Q: The target is 4-hydroxy-4-methyl-2-oxoglutarate aldolase, with this sequence: MDDFSTCDLCDAHKDAGDGGEFRVLPPVFTSYGGRVRFAGPASTVKCHEDNSLVKAALDEPGRGRVLVVDGGGSRRRALVGGNLAAAAARNGWAGLVVDGAVRDLAELAACDVGIRALAAMPMPTVKRNEGQRDLPVQVQGVRVAPGEWVVADEDGIVVMPARP

The starting binder is a nanobody: QVQLVETGGGLVQPGGSLRLSCTASGFRLKWWWMYWVRQAPGKGLEWLSEIEPDDDKTSYADSVKGRFTISRDNAKNTLYLQMNSLQPDDTAVYFCAKESPYAPFGSGAMDYWGQGTQVTVSS

Here is the predicted structure of the unmutated complex.
């Protein structure tokens, strides 16, 4: 169901006084997937130029979740390519928000899944089976805890404690 | 919406004990650094204690170490402060606080506060 609007959500929260419960991610993410609009509860990965846990997560049933990948903002190596995007779409993930780089852009655009990332980079990661899952992460200075709702559309990405 | 509600304050004699509760709503307590702070009459805010997300590691100000214990019950979404051996200079309004989502992990930056609960220690 795509009846959400990040602009409407922002209008509803613009007078809250602080940013603790309603967050807008900085406008530095580009859309790469075949689905521009997506929403779901967060599943989290923290990693550094190692997509082992991203792969492990995306190979699981997504159940409409959004995978939030804290790659520390590194653009040196792509965390997500065509195979992982296809797995995400096949397994029912609503989307990915990647604080890092992606590759295989034509393949990503053909997958029915949302993908937001900082940049394209043709060089892939190594796999050392390192990182952490299902803990709070920080993406572009914004905290995202497991289970919090991510909403993305043409105007941006917002995060909130519960389903809108 | 995020809310923190402190309870359990009151009047107590020197040497006595109180247990403060802070019930959280609108977020899952387990994922955030949580804090106890106090403000004595006419004084600024004093950080007392913190509890880390996930592994529940705790830290205390020297003024309360050994006497106060922070804990939480994630199933009840409630933070606690057990206060023992209370003295008159512990008289203050006690607040619980939630970590800011915009600050580095464990930086001590706080963005939500309860209304506080009064603790008065006198003979």
């Amino acid at each position: 169901m795509d009846d959400f609007s990040t602009c409407d959500l922002c209008d509803a929260h613009k007078d809250a006084g602080d940013g603790g419960e309603f967050r807008v991610l900085p406008p530095v993410f580009t859309s790469y997937g075949g689905r521009v609009r997506f929403a779901g509860p967060a599943s989290t990965v923290k990693c550094h130029e190692d997509n082992s846990l991203v792969k492990a997560a995306l190979d699981e049933p997504g159940r409409g979740r959004v995978l939030v990948v804290d790659g520390g903002g590194s653009r040196r190596r792509a965390l997500v390519g065509g195979n992982l995007a296809a797995a995400a779409a096949r397994n029912g993930w609503a989307g990915l928000v990647v604080d890092g780089a992606v590759r295989d852009l034509a393949e990503l655009a053909a997958c029915d899944v949302g993908i937001r990332a900082l940049a394209a980079m043709p060089m892939p990661t190594v796999k050392r089976n390192e990182g952490q899952r299902d803990l709070p992460v920080q993406v572009q200075g914004v905290r995202v805890a497991p289970g919090e709702w991510v909403v993305a559309d043409e105007d941006g990405i917002v995060v909130m404690p519960a389903r809108p | 919406q995020v809310q923190l509600v402190e309870t359990g304050g009151g009047l107590v004699q020197p040497g006595g004990s109180l247990r403060l509760s802070c019930t959280a709503s609108g977020f899952r307590l387990k994922w955030w650094w949580m804090y106890w702070v106090r403000q004595a009459p006419g004084k600024g805010l004093e950080w007392l204690s913190e509890i880390e997300p996930d592994d529940d590691k705790t830290s205390y100000a020297d003024s309360v170490k050994g006497r106060f214990t922070i804990s939480r019950d994630n199933a009840k979404n409630t933070l606690y402060l057990q206060m023992n051996s209370l003295q008159p200079d512990d008289t203050a309004v006690y607040f619980c606080a939630k970590e800011s989502p915009y600050a580095p992990f464990g930086s001590g930056a706080m963005d939500y506060w309860g209304q506080g609960t009064q603790v008065t220690v006198s003979s």

How does it sit on the target?

A: All structures and binding changes here are computed predictions, not laboratory measurements. Numbering runs sequentially along each chain, without an antibody scheme.

The interface centres on target Arg143. From the binder's CDR3 loop, Glu99 forms a salt bridge with it, Pro101 and Ala103 make backbone hydrogen bonds to it, and Phe105 lies against it, as does Trp32 from CDR1. Binder Tyr102 rests on target Gly19, Arg23 and Val142, while binder Trp31 covers a nonpolar patch of target Leu135, Pro136, Ala145 and Pro146.

Q: What happens on mutating the binder's aspartate 111 to glycine?

A: Asp111, in CDR3, only grazes target Gly20. The mutation is expected to enhance affinity, so this variant becomes the template, the design that later steps build on and are compared with. Gly111 just brushes target Asp18 and Gly19. The gain may come from removing bulk and negative charge beside an acidic target loop.

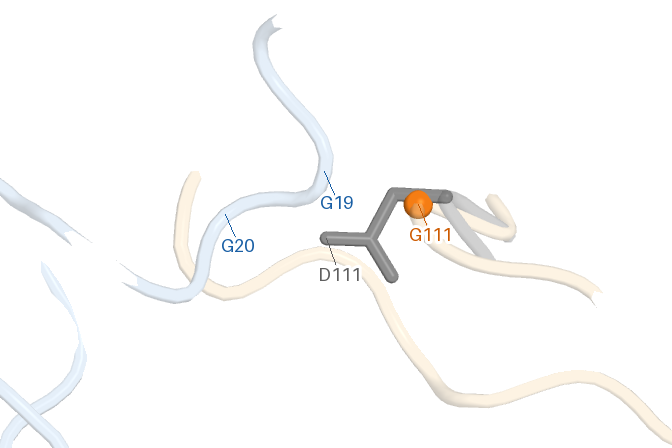
Aspartate 111 to glycine near target Gly19 and Gly20, with the old side chain gray, the new one orange and target residues blue. Throughout, dashed lines are the polar contacts of just the one model drawn; a bond that most other predictions lack is treated as absent in the text.

Q: And glycine 26 to histidine?

A: Gly26, in CDR1, makes marginal contact with target Pro161. Predicted affinity is about the same, and the template stays. Histidine touches that proline just as lightly, suggesting a peripheral position with room to spare.

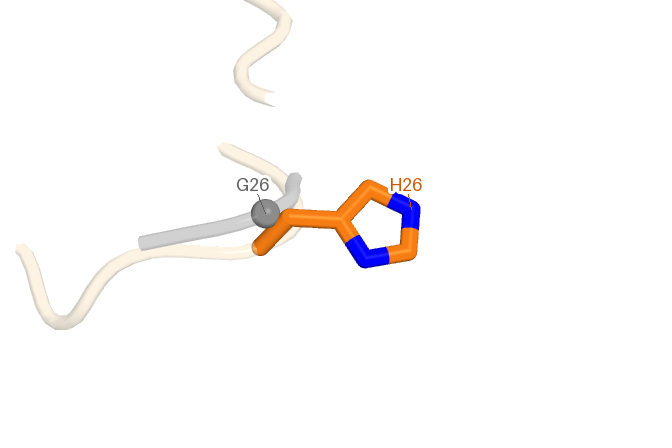
Glycine 26 to histidine, with no target residue close enough to draw.

Q: What about alanine 103 to threonine?

A: The backbone of Ala103 hydrogen-bonds to target Gln138 and Arg143. Threonine is expected to reduce affinity sharply, so alanine stays. The variant cannot be placed on the target with confidence. A side chain that branches so near the backbone may distort this part of CDR3.

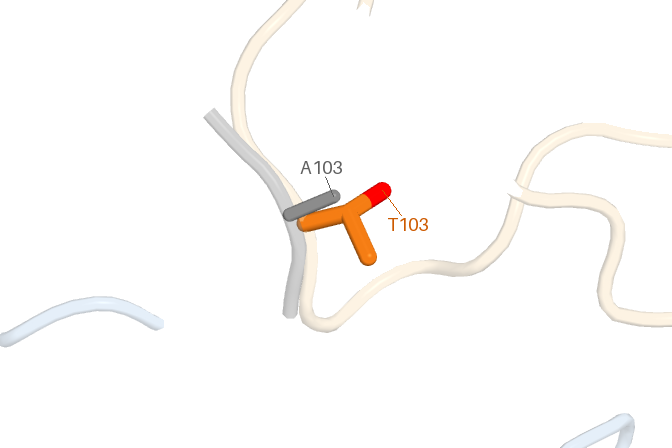
Alanine 103 to threonine, with no target residue near enough to show.

Q: How does tryptophan 32 to glutamine fare?

A: Trp32 lays its ring against target Arg143. This step is expected to reduce affinity greatly and is set aside. No reliable pose emerges, but a flat aromatic face suits arginine's planar, charged group, and flexible glutamine probably cannot stand in for it.

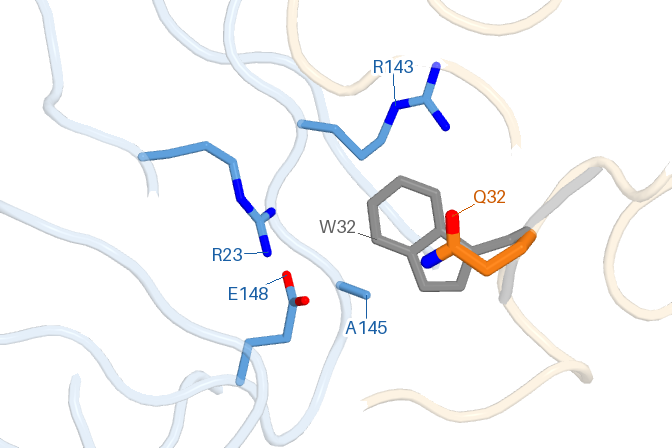
Tryptophan 32 to glutamine, laid onto the earlier pose, with target Arg23, Arg143, Ala145 and Glu148.

Q: What does serine 100 to lysine do?

A: Ser100, in CDR3, has only a glancing contact with target Arg143. A large drop in affinity is predicted, and serine remains. The variant's placement is uncertain, so contacts offer no explanation. A long, positive side chain might crowd the loop or be repelled by that arginine.

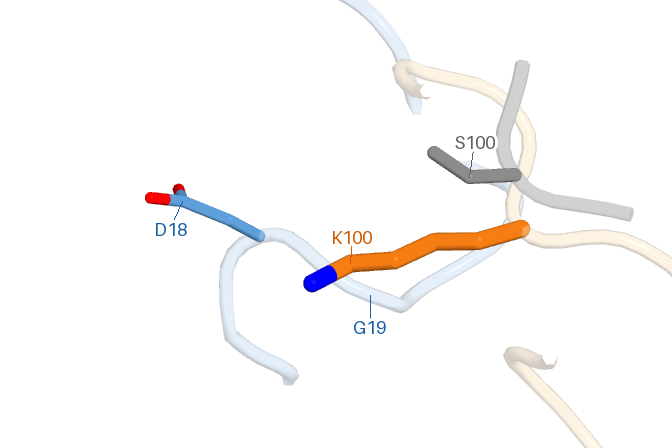
Serine 100 to lysine, with target Asp18 and Gly19.

Q: And tyrosine 102 to glutamine?

A: In the template, Tyr102 leans on target Arg23 and Val142. The mutation is expected to reduce affinity severely and is not kept. There is no trustworthy bound arrangement to inspect. Glutamine likely lacks the broad surface needed to cover both the arginine and the valine.

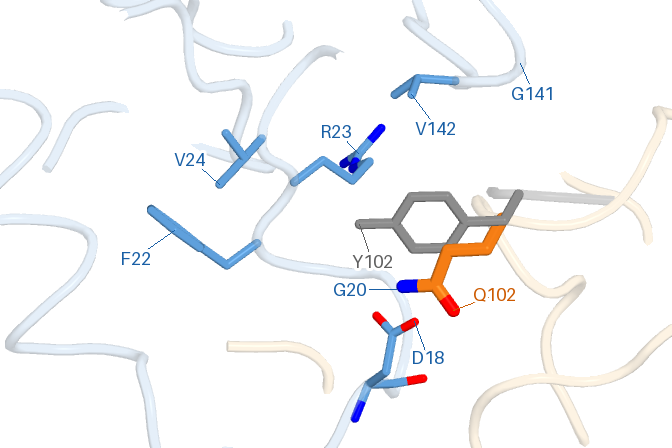
Tyrosine 102 to glutamine, laid onto the earlier pose, with target residues including Gly20, Phe22, Arg23 and Val142.

Q: What comes of phenylalanine 105 to proline?

A: Phe105 lies across target Pro136, Val137 and Arg143. Proline is expected to reduce affinity, so the template is unchanged. The resulting pose is unclear. Either the missing ring or proline's constraint on the backbone could be responsible, and this step alone cannot separate them.

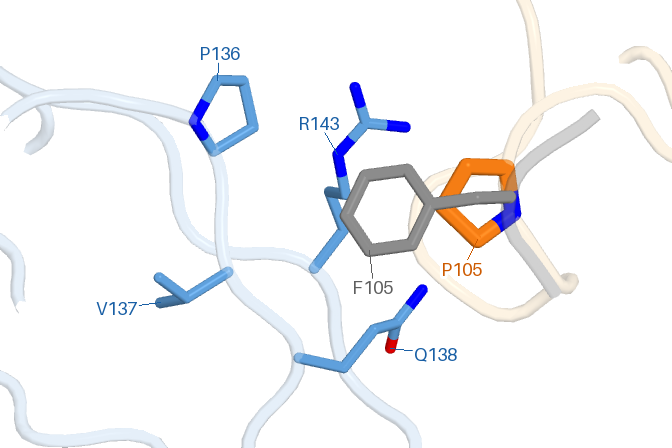
Phenylalanine 105 to proline, with target Pro136, Val137, Gln138 and Arg143.

Q: How about tyrosine 112 to leucine?

A: Tyr112, at the end of CDR3, scarcely reaches target Glu21. Leucine is expected to enhance affinity greatly, and it joins Gly111 in the template. Leu112 settles against target Asp18, and binder Tyr102 gains contact with target Gly20. The smaller side chain may let CDR3 fit more closely along this target loop.

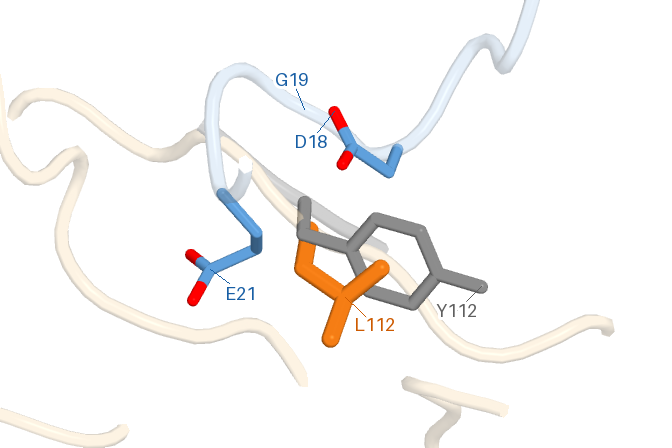
Tyrosine 112 to leucine, with target Asp18, Gly19 and Glu21.

Q: What follows from proline 101 to alanine?

A: Pro101 now sits against target Gly20 and Arg23, and shares a backbone-to-backbone hydrogen bond with target Arg143. Predicted affinity falls steeply, so proline is retained. Alanine keeps the hydrogen bond and the Arg23 contact but loses Gly20. The proline ring probably both fills space and holds the loop in shape.

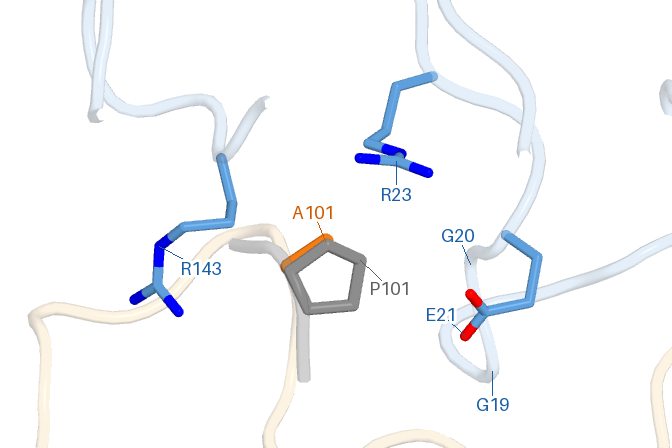
Proline 101 to alanine, with target Gly19, Gly20, Glu21, Arg23 and Arg143.

Q: And phenylalanine 105 to alanine?

A: Phe105 still spans target Pro136, Val137 and Arg143. Affinity is expected to stay about level, and the template keeps phenylalanine. Alanine only skims Arg143. Binder Ala103 loses both backbone hydrogen bonds and Pro101 loses target Gly20, while binder Trp32 gains target Ala145. The ring thus seems dispensable, which points to backbone constraint as the trouble with proline here.

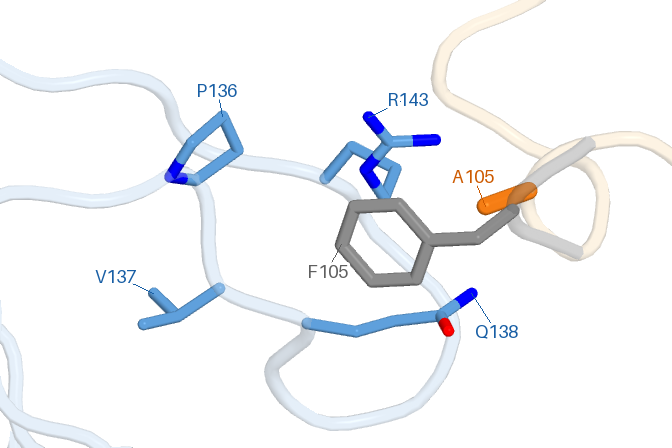
Phenylalanine 105 to alanine, with target Pro136, Val137, Gln138 and Arg143.

Q: What is the effect of lysine 98 to histidine?

A: Lys98, at the base of CDR3, lies against target Glu21 and forms a salt bridge with it. This mutation is expected to reduce affinity strongly and is dropped. Histidine merely grazes target Gly19. Binder Trp31 gains a backbone hydrogen bond to target Arg143 as Ala103 loses its own, and binder Phe105 reaches target Gln138. Shorter and mostly uncharged, histidine presumably cannot replace the charge pair.

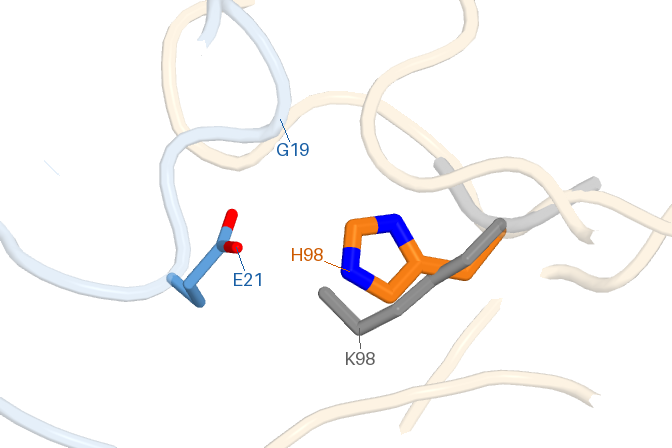
Lysine 98 to histidine, with target Gly19 and Glu21.

Q: What about tryptophan 33 to serine?

A: Trp33, in CDR1, has no consistent contact with the target. Serine is expected to enhance affinity and enters the template alongside Gly111 and Leu112. It makes no consistent contact either, so the contacts do not explain the gain. An indirect effect on loop shape is possible.

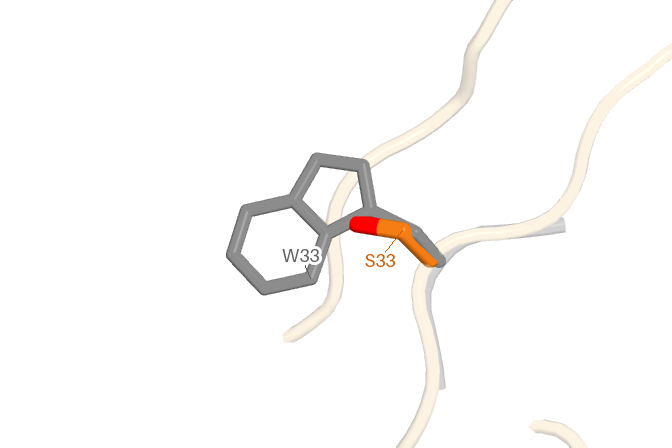
Tryptophan 33 to serine, with no target residue close enough to draw.

Q: How does phenylalanine 105 to tyrosine compare?

A: In this template, Phe105 touches target Pro136, Val137, Gln138 and Arg143. Little change in affinity is predicted, and phenylalanine stays. Tyrosine keeps only the Arg143 contact, and binder Ala103 loses its hydrogen bond to target Gln138. As with alanine, the wider packing at this position appears to matter little.

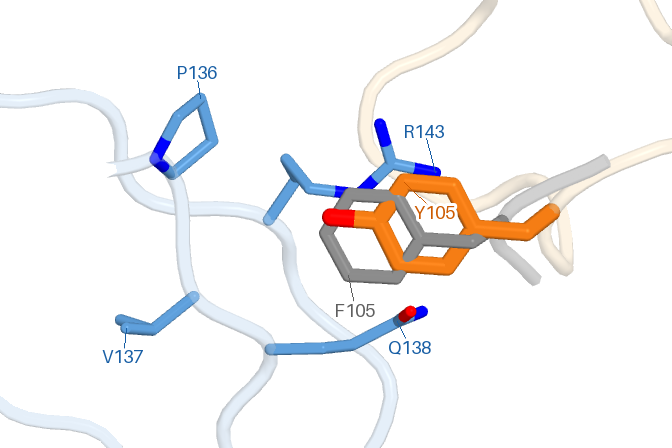
Phenylalanine 105 to tyrosine, with target Pro136, Val137, Gln138 and Arg143.

Q: And glycine 111 to aspartate, restoring the starting residue?

A: Gly111 lightly touches target Gly19. Aspartate is expected to reduce affinity heavily, so glycine remains. No dependable pose is found. A likely cause is that the side chain crowds the target loop while bringing negative charge near its Asp18 and Glu21.

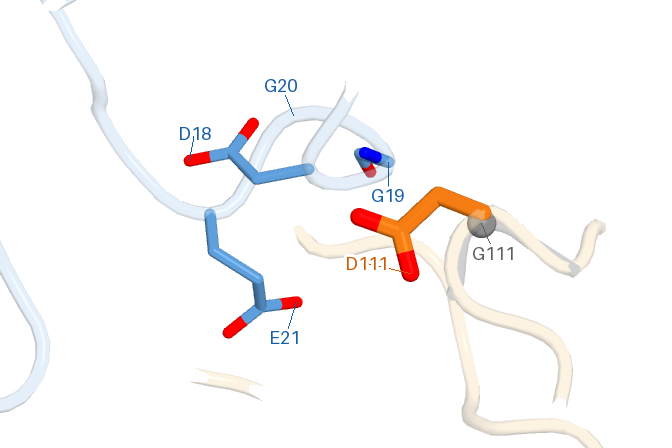
Glycine 111 to aspartate, laid onto the earlier pose, with target Asp18, Gly19, Gly20 and Glu21.

Q: What happens with tyrosine 102 to serine?

A: Tyr102 now covers target Gly20, Arg23 and Val142, and hydrogen-bonds to the backbone of target Phe22. A large loss of affinity is expected, and tyrosine is kept. Serine touches Gly20 and bonds to its backbone, but misses the other three. Binder Ser100 gains a bond to the backbone of target Gly19, while binder Ala103 loses both hydrogen bonds and Phe105 leaves target Pro136. Together with glutamine, this suggests that polar groups alone cannot replace the ring.

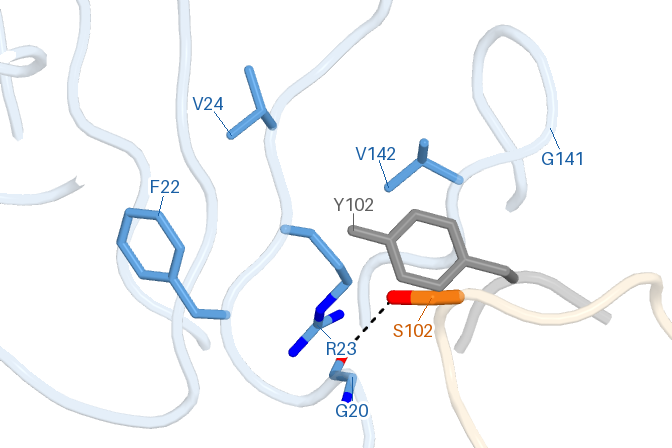
Tyrosine 102 to serine, with target residues including Gly20, Phe22, Arg23 and Val142.

Q: What of glycine 111 to leucine?

A: Gly111 again has just its faint contact with target Gly19. Leucine is expected to reduce affinity and is not adopted. It presses on Gly19, and the contacts of CDR3 shift. Binder Ala103 trades its hydrogen bonds to target Gln138 and Arg143 for one to target Gly141, which both it and Phe105 now touch, and binder Pro101 loses target Glu21. Since leucine is uncharged, bulk itself seems unwelcome here.

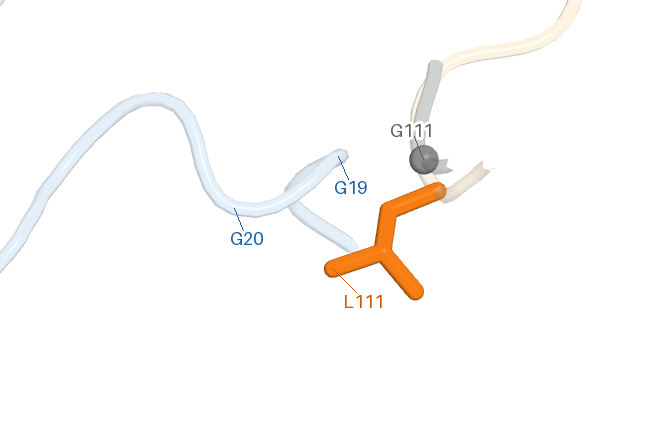
Glycine 111 to leucine, with target Gly19 and Gly20.

Q: And tryptophan 32 to tyrosine?

A: Trp32 still rests on target Arg143. Predicted affinity is essentially unchanged, so the template keeps tryptophan. Tyrosine lies against target Arg143 and Ala145 and hydrogen-bonds to target Arg23 and Glu148, while binder Phe27 gains contact with target Pro161. Given the glutamine result, the aromatic face is probably what counts. The added bonds may only repay the cost of displacing water.

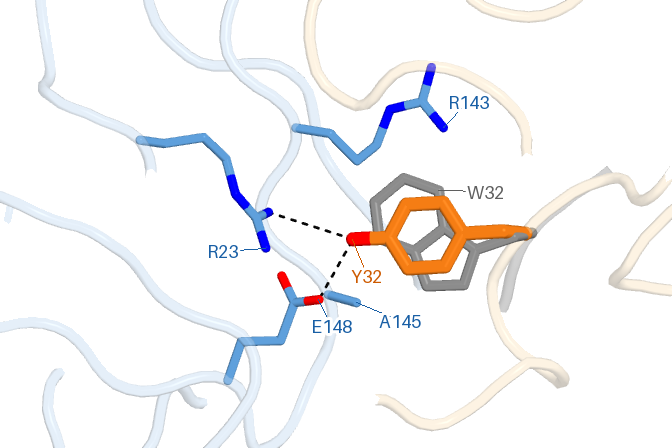
Tryptophan 32 to tyrosine, with target Arg23, Arg143, Ala145 and Glu148.

Q: Which design ranks highest overall?

A: The one combining aspartate 111 to glycine, tyrosine 112 to leucine and tryptophan 33 to serine. Together these are expected to enhance affinity greatly over the start, and the interface is predicted with confidence. Its sequence is: QVQLVETGGGLVQPGGSLRLSCTASGFRLKWWSMYWVRQAPGKGLEWLSEIEPDDDKTSYADSVKGRFTISRDNAKNTLYLQMNSLQPDDTAVYFCAKESPYAPFGSGAMGLWGQGTQVTVSS

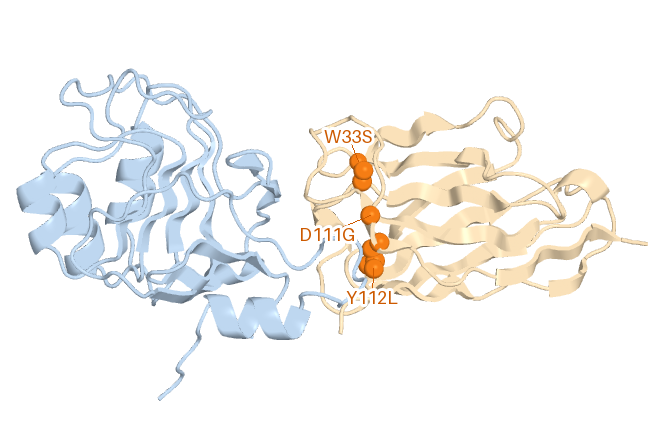
The whole final complex, with the target pale blue, the binder pale orange and side chains that differ from the start as orange spheres.

Q: So what does this target want from a binder?

A: The predictions favor a binder that surrounds target Arg143 and fits closely along the target loop from Asp18 to Arg23. On the binder, that means an aromatic ring at 32, either tryptophan or tyrosine, lysine at 98 to pair with target Glu21, proline at 101 and tyrosine at 102. They also favor small residues nearby, namely serine at 100, alanine at 103 and glycine at 111, along with leucine over tyrosine at 112 and serine over tryptophan at 33. Binder Trp31 and Glu99 supply nonpolar packing and a salt bridge, though no mutation tests their importance.

The predictions disfavor removing the rings at 32, 101 or 102, giving up the salt bridge at 98, or putting bulk or negative charge at 111. Lysine at 100, threonine at 103 and proline at 105 also fare poorly. Position 105 otherwise tolerates alanine or tyrosine, and 26 tolerates histidine, but none of these improves predicted affinity.